Scientist: The target is a DUF2513 domain-containing protein from Eubacteriales, possibly just one domain of it: MKLNKDCVRDVLLYLEEHLGYDDRLDASSIKIEPYTYEEILYTISLLSEAGYIKTIPIRNLSAATSYFVVSILMPGHDLLDNIRDNTVWTKTKKTASKFTSVSLNILSSVASNVLSTMLLNPPTV

The starting design is a nanobody: QVQLQESGGGTVQPGGSLKLSCSAAPEPGFSIFAMGWFRQAPGQEREFVAGITFRADKTYYADSVKGRFTISRDNAMNAVYLQMNSVKAEDTAVYYCAAATIGGRVRDENDYKYWGQGTQVTVSS

Modelled complex:
């Protein structure tokens, strides 16, 4: 399954809104149109593996992947803060589209560079 | 952080047509995930009518309005339209425009953070 960049941003925004301090969220309860259950869980698994969010596995008898999302980690907050702005996000996606695929770490670096460039060279009009 | 401005409400005869409009003015850096129309008749709970996602232009309808109502948006503007055709007495209600800036469920009013003031639609026989 290929990483969907928009799903990454949408999941992080969702977690920021719905995940309280000292709380945890069942990843299977996250519903964001138009993403499938598998696409959302795949995004969460990659964010967790890359160290952007913290998860705890839910042990059960089914083959379905189950997690609690516990927190957004500092790298996840940094990424979200860089891509929250729609102008930054649009440029980040455009820059990343120059490649067949990019890792989460490369996406994060691109976003940070886009934001820094815009802060140093703000639009004249 | 998103200002909504509704227009187009009024009185219409049964079988007639009416077009509602809602424009959204998000603050800089905010983007709209979805917009929807909800309605509330006197003595009833507010119910979903129609919604549209902004990234994919995917449309959603309540069963009671399928085939009669059409939601659309202007790609250049953050505006949505509700074309109401073949209206019935039961369509009489206050119609609310709503917007979400975070991904979620298009049919669920609890996933919409920003709401218009409402516009009255009256189907008079």
């Amino acid at each position: 399954m290929k990483l969907n960049k928009d799903c990454v941003r949408d999941v992080l925004l969702y977690l920021e809104e719905h995940l309280g301090y000292d709380d945890r969220l069942d990843a299977s309860s996250i519903k964001i149109e138009p993403y499938t259950y598998e696409e959302i869980l795949y995004t969460i698994s990659l964010l967790s593996e890359a160290g952007y969010i913290k998860t705890i596995p839910i042990r059960n008898l089914s083959a379905a992947t189950s997690y609690f999302v516990v927190s957004i980690l500092m790298p996840g907050h940094d990424l979200l803060d860089n891509i929250r702005d729609n102008t930054v996000w649009t440029k980040t996606k455009k820059t990343a589209s120059k490649f067949t695929s990019v890792s989460l770490n490369i996406l994060s670096s691109v976003a940070s560079n886009v934001l820094s460039t815009m802060l140093l060279n703000p639009p004249t009009v | 952080q998103v200002q909504l401005q509704e227009s187009g409400g009024g009185t219409v005869q049964p079988g007639g047509s009416l077009k509602l409009s809602c424009s959204a003015a998000p603050e800089p850096g905010f983007s709209i995930f979805a917009m929807g129309w909800f309605r509330q008749a006197p003595g009833q709970e507010r119910e979903f009518v129609a919604g549209i996602t902004f990234r994919a232009d995917k449309t959603y309808y309540a069963d009671s309005v399928k085939g009669r109502f059409t939601i659309s948006r202007d790609n250049a503007m953050n505006a949505v339209y509700l074309q109401m055709n073949s209206v019935k007495a039961e369509d009489t209600a206050v119609y609310y425009c709503a917007a979400a800036t975070i991904g979620g469920r298009v049919r669920d009013e609890n996933d919409y953070k920003y709401w218009g003031q409402g516009t009255q639609v009256t189907v008079s026989s």

How does it sit?

Colleague: Numbering sequentially along each chain, CDR1 meets the target's Asn86 through Gly29 and Ser31, while Phe33 rests on the target's Ile32 and Glu33. In CDR2, Arg55 forms salt bridges with the target's helical Asp6 and Asp10. CDR3 lays Ile102 against the target's Leu13 and Glu17, then follows a target loop containing Lys31 and Glu33. These structures and all the binding effects are computed, not measured, and may be mistaken.

Scientist: Take that as the template, to be replaced whenever a variant does better. Is Lys58→Ala predicted to improve binding, or is it a liability?

Colleague: It's a major predicted liability. Lys58, in CDR2, only grazes the target's Glu33, yet the alanine variant has no reliable docking arrangement. Losing a positive charge near an acidic residue might matter, but so faint a contact hardly explains the drop.

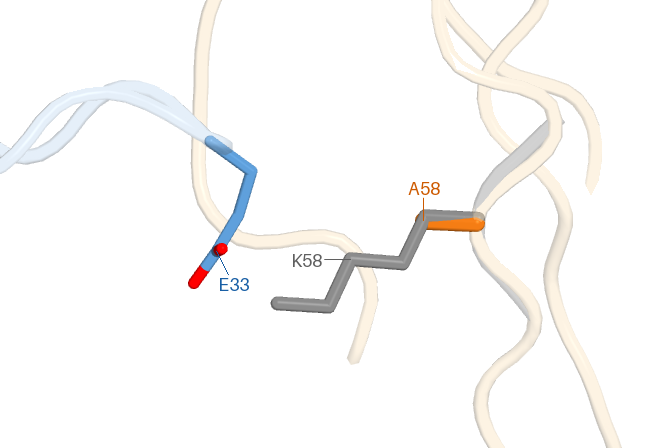
Lys58→Ala overlaid on the template's pose near Glu33, with the old side chain gray, the new one orange and target residues blue. These views use one predicted model apiece and draw its polar contacts as dashes; the text goes by what most predictions agree on, which may be fewer bonds.

Scientist: Evaluate Arg55→Leu: better binder, worse binder, or equivalent?

Colleague: A much worse binder, as predicted. Besides its salt bridges, Arg55 hydrogen-bonds to the target's Tyr35, although it lies near the like charges of the target's Arg9 and Lys93. With leucine, the complex is uncertain. A purely hydrocarbon side chain probably suits this charged patch poorly.

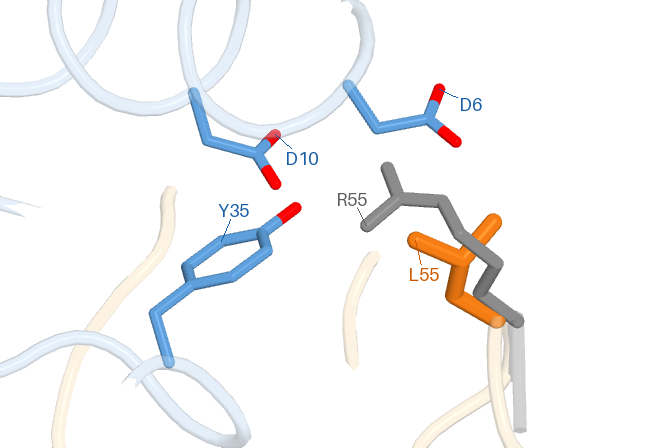
Arg55→Leu overlaid on the template's pose, with the target's Asp6, Asp10 and Tyr35.

Scientist: What's your best estimate of whether Lys58→Arg strengthens, weakens or preserves binding?

Colleague: It weakens it greatly, by this estimate. Lysine's light touch on the target's Glu33 gives way to no dependable binding mode. Arginine keeps the charge, so charge alone isn't enough. Lysine's slimmer tip may matter, but the contacts don't settle it.

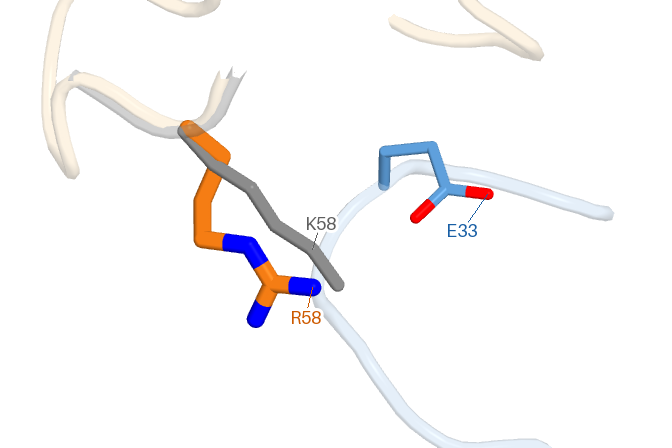
Lys58→Arg overlaid on the template's pose beside the target's Glu33.

Scientist: Classify the Ser31→Gln variant as affinity-enhancing, affinity-reducing, or neutral.

Colleague: Affinity-reducing, in the prediction. Ser31 in CDR1 sits against the target's Asn86, and with glutamine the nanobody's placement becomes doubtful. Both are polar, so the extra length may be the difficulty.

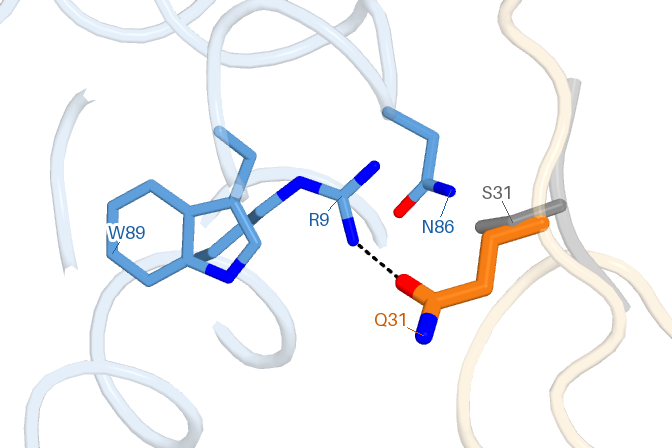
Ser31→Gln with the target's Arg9, Asn86 and Trp89.

Scientist: Does Phe33→Ile help, or is it a liability?

Colleague: It's predicted to be a serious liability. This CDR1 ring lies against Ile32 and Glu33 in the target's loop, and the variant finds no convincing fit. Isoleucine is also hydrophobic, but presumably lacks the reach and flat face needed to cover that surface.

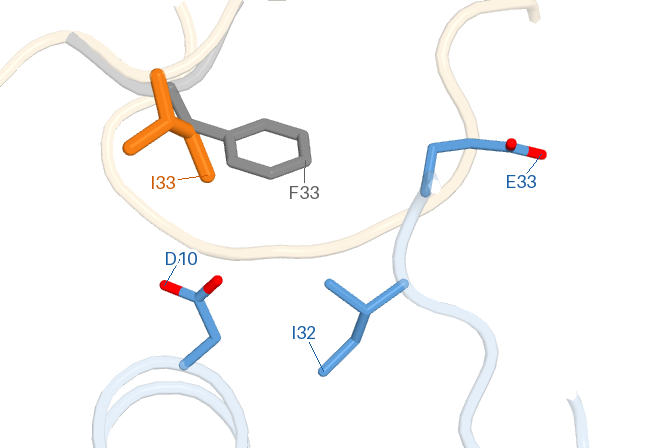
Phe33→Ile overlaid on the template's pose, with the target's Asp10, Ile32 and Glu33.

Scientist: Is Arg55→Tyr a better binder, a worse one, or equivalent?

Colleague: Far worse, according to the model. Arginine's pairing with the target's Asp6 and Asp10 is gone, and no trustworthy arrangement emerges. Tyrosine can hydrogen-bond, but its hydroxyl sits at the end of a rigid ring that may be too bulky here.

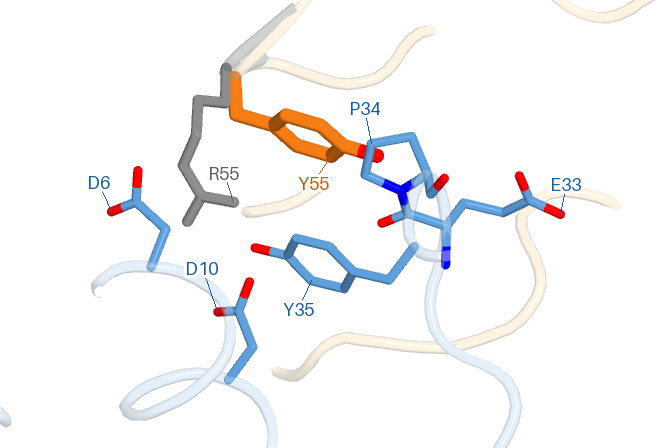
Arg55→Tyr overlaid on the template's pose, with the target's Asp6, Asp10 and Tyr35.

Scientist: Would you estimate that Ile102→Phe strengthens, weakens or preserves binding?

Colleague: It weakens it sharply, by this estimate. Ile102 in CDR3 nestles against Leu13 and Glu17 on a target helix. The phenylalanine variant can't be placed with confidence, which suggests the larger ring doesn't fit against that helix.

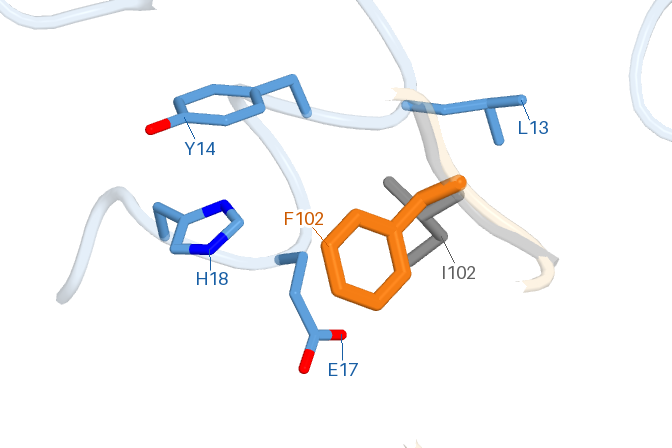
Ile102→Phe overlaid on the template's pose, with the target's Leu13, Tyr14, Glu17 and His18.

Scientist: How would you classify Arg105→Leu: affinity-enhancing, affinity-reducing, or neutral?

Colleague: Predicted to be affinity-enhancing, so it becomes the template. Arg105 in CDR3 leans on the target's Lys31, another positive residue. Leucine keeps that contact and adds one with the target's Glu33. It plausibly removes some repulsion while covering the hydrocarbon parts of both side chains.

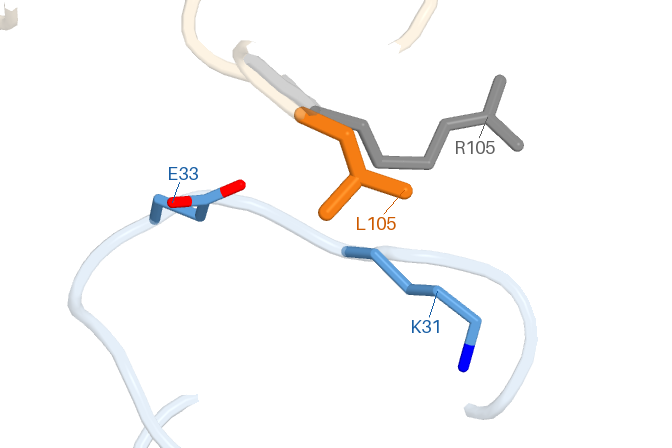
Arg105→Leu with the target's Lys31 and Glu33.

Scientist: On the Leu105 template, is Gly104→Trp an improvement or a liability?

Colleague: A severe liability, in the model. Gly104 in CDR3 hydrogen-bonds to the target's Glu33, backbone to backbone, and tryptophan leaves the docking unresolved. Such a close approach likely depends on glycine's lack of a side chain, or on the backbone angles it permits.

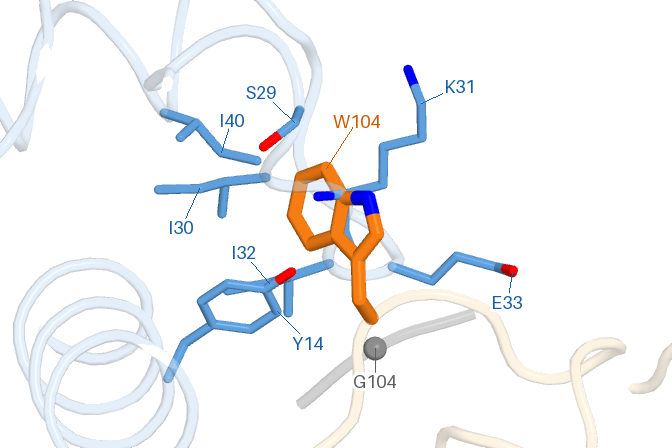
Gly104→Trp overlaid on the template's pose, with target residues including Tyr14, Lys31, Ile32 and Glu33.

Scientist: Evaluate Val106→Tyr: better, worse, or equivalent?

Colleague: A far worse binder is expected. In this template, Val106 in CDR3 hydrogen-bonds through its backbone to the target's Glu33. The tyrosine variant has no credible placement. It has the same backbone atoms, so compact valine may be what keeps them in position.

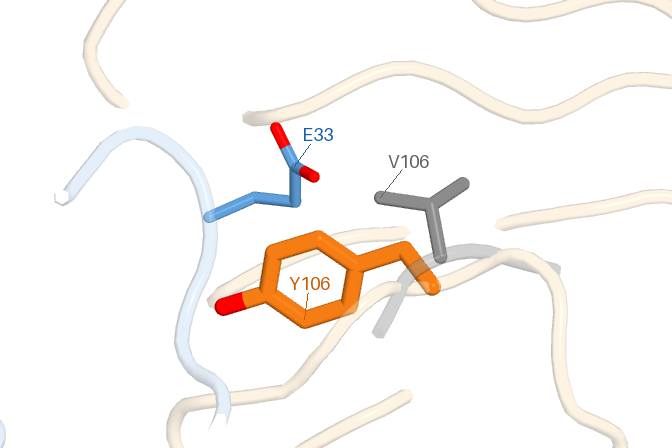
Val106→Tyr beside the target's Glu33.

Scientist: What's your estimate for Gly103→Phe: is binding strengthened, weakened or preserved?

Colleague: Greatly weakened, by this estimate. Gly103 in CDR3 just brushes the target's Tyr14 and Ile32, and with phenylalanine no clear binding mode appears. Sparse contact needn't mean spare room: the ring could crowd the target or distort CDR3.

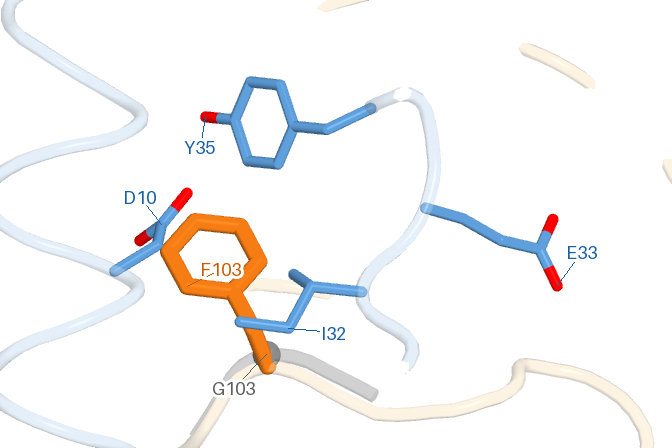
Gly103→Phe overlaid on the template's pose, with the target's Asp10, Ile32, Glu33 and Tyr35.

Scientist: Classify Ile102→Phe, now with Leu105 present: enhancing, reducing, or neutral?

Colleague: Strongly affinity-reducing in this prediction too. Isoleucine still rests on the target's Leu13 and Glu17, and phenylalanine again leaves the complex ill-defined. The same result in both backgrounds points to a local problem of size or shape.

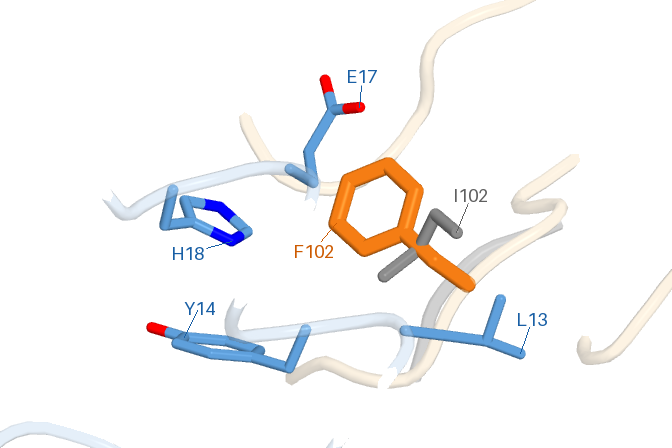
Ile102→Phe overlaid on the Leu105 template's pose, with the target's Leu13, Tyr14, Glu17 and His18.

Scientist: Does Arg55→Ser improve binding, or is it a liability?

Colleague: It improves predicted binding, and joins Leu105 in the template. Arginine's salt bridges and its bond to the target's Tyr35 disappear. Serine still touches the target's Asp6, hydrogen-bonds to Arg9 and Asp10, and reaches Lys93 through a backbone bond. The target's Arg9 thus changes from a like-charged neighbor into a partner. Unlike leucine or tyrosine, serine is both small and polar, which probably lets CDR2 settle against these helices.

Contacts shift elsewhere too. The nanobody's Ser31 now bonds to the backbone of the target's Arg84, its Ile32 makes a backbone bond to Asn86, and its Phe33 meets Asp10. Meanwhile, its Tyr60 loses a hydrogen bond to the target's Glu33, its Ile102 leaves Leu13, and its Leu105 leaves Lys31.

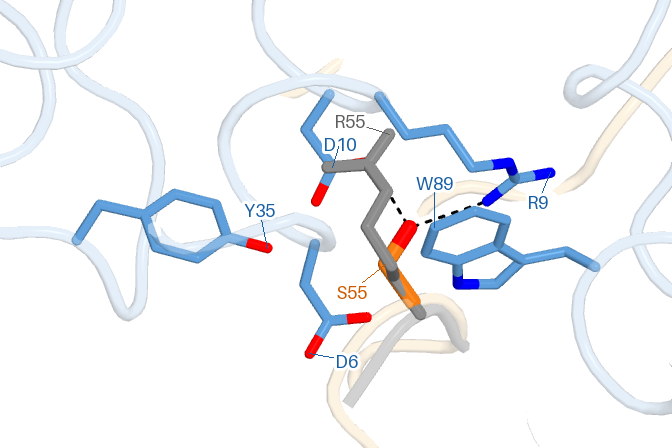
Arg55→Ser with the old binder overlaid on the new pose, showing the target's Asp6, Arg9, Asp10, Tyr35 and Trp89.

Scientist: Evaluate Ser31→Thr against that template: better binder, worse binder, or equivalent?

Colleague: A better binder, as modelled, so Thr31 is carried forward as well. Serine's hydrogen bond to the target's Arg84 backbone gives way to glancing contacts with the target's Arg9, Leu13, Arg84 and Asn86. Those don't readily explain a gain. Perhaps the added methyl fills a little space or steadies CDR1, without glutamine's length.

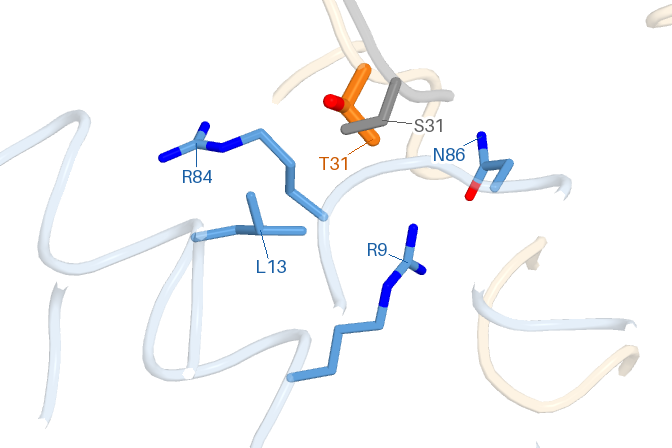
Ser31→Thr with the target's Arg9, Leu13, Arg84 and Asn86.

Scientist: By your best estimate, does Val106→Arg strengthen, weaken or preserve binding?

Colleague: It weakens it substantially, by this estimate. Valine's backbone bond to the target's Glu33 is lost, and arginine only skims that residue despite the opposite charge. The nanobody's Gly104 also loses its bond to Glu33, though its Ile102 regains the target's Leu13. As with tyrosine, a large side chain seems to unsettle this stretch of CDR3.

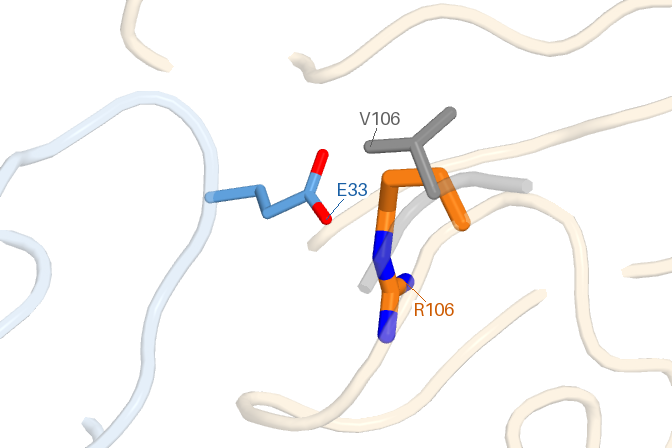
Val106→Arg beside the target's Glu33.

Scientist: Is the Phe54→Asn variant affinity-enhancing, affinity-reducing, or neutral?

Colleague: Heavily affinity-reducing, the model suggests. Phe54 in CDR2 presses against the target's Asn86, which asparagine scarcely reaches. The nanobody's Ile32 loses its backbone bond to Asn86, and its Ser55 loses bonds to the target's Arg9 and Trp89. Its Thr31 gains a bond to the target's Arg84 backbone, apparently too little to compensate. The ring may brace both CDR1 and CDR2.

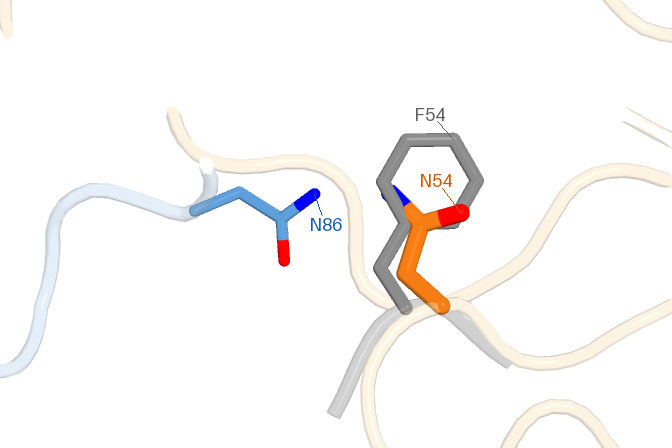
Phe54→Asn beside the target's Asn86.

Scientist: Does Tyr60→Arg improve binding, or count as a liability?

Colleague: It's a predicted liability. Tyr60 in CDR2 lies against the target's Glu33. Arginine forms a salt bridge there, and the nanobody's Val106 gains packing on the same residue, but its framework Arg73 loses a hydrogen bond to the target's Thr90. The new ion pair may not repay the loss of the ring and that more distant bond.

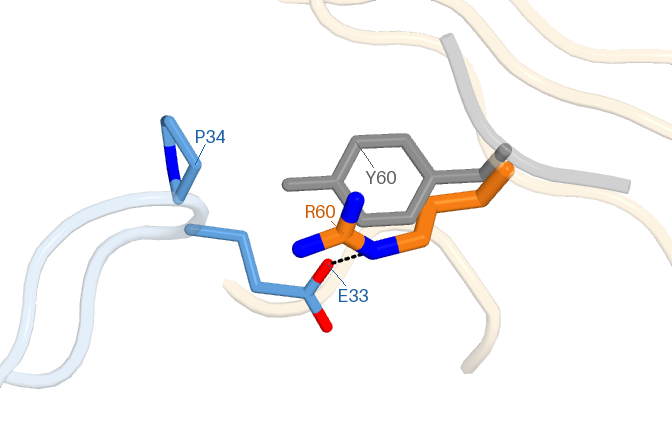
Tyr60→Arg with the target's Glu33 and Pro34.

Scientist: Evaluate Ser55→Phe: better binder, worse binder, or equivalent?

Colleague: A much worse predicted binder. In the template, Ser55 touches the target's Asp6, hydrogen-bonds to Arg9 and Asp10, and makes backbone bonds with Trp89 and Lys93. With phenylalanine, no reliable complex emerges. That fits the leucine and tyrosine results: this polar site appears to disfavor hydrophobic bulk.

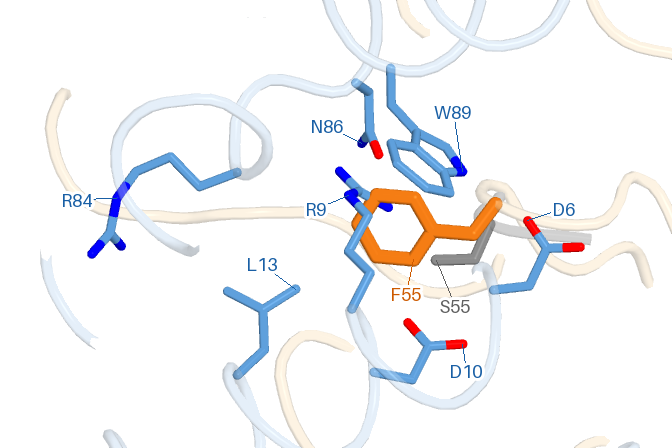
Ser55→Phe overlaid on the template's pose, with target residues including Asp6, Arg9, Asp10 and Trp89.

Scientist: Which design comes out best overall?

Colleague: The one carrying Ser31→Thr/Arg55→Ser/Arg105→Leu. It is predicted to bind far better than the start, with a confidently modelled interface.

Its sequence is: QVQLQESGGGTVQPGGSLKLSCSAAPEPGFTIFAMGWFRQAPGQEREFVAGITFSADKTYYADSVKGRFTISRDNAMNAVYLQMNSVKAEDTAVYYCAAATIGGLVRDENDYKYWGQGTQVTVSS

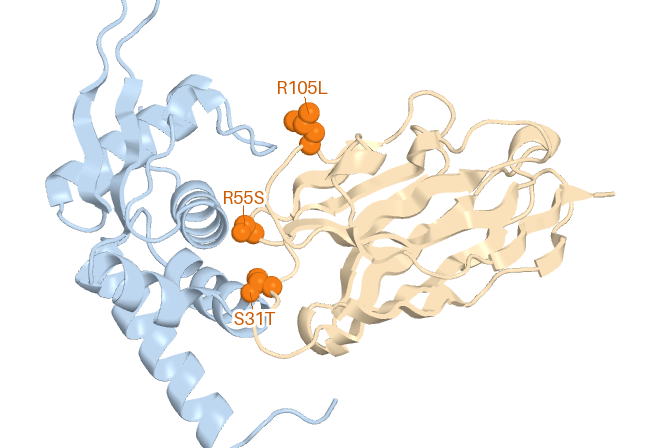
The whole final complex, with the target pale blue, the binder pale orange and the side chains that differ from the start as orange spheres.

Scientist: So what does this target want from a binder?

Colleague: At the target's charged patch of Asp6, Arg9 and Asp10, the predictions favor a small hydrogen-bonding residue at binder position 55. Serine outdoes arginine and its salt bridges, while leucine and aromatic rings fare badly. Near the target's Asn86, they favor the binder's Phe54 ring and a short side chain at 31, preferably threonine. The framework contributes too, with Arg73 and Asn75 meeting the target's Thr90.

Along the target's loop, they favor backbone hydrogen bonds to Glu33 from the binder's Gly104 and Val106, with uncharged Leu105 packing between them. The binder's Phe33 covers the target's Asp10 and Ile32, its Tyr60 rests on Glu33, and its Ile102 fits against Tyr14 and Glu17. Its Lys58, which ends up against the target's Pro34, is best retained, although the reason is unclear.

The predictions argue against enlarging binder positions 102, 103, 104 or 106, giving up the rings at 33, 54 or 60, or adding arginine merely because the target's Glu33 is nearby. They favor close fit and preserved backbone hydrogen bonds over added bulk or charge.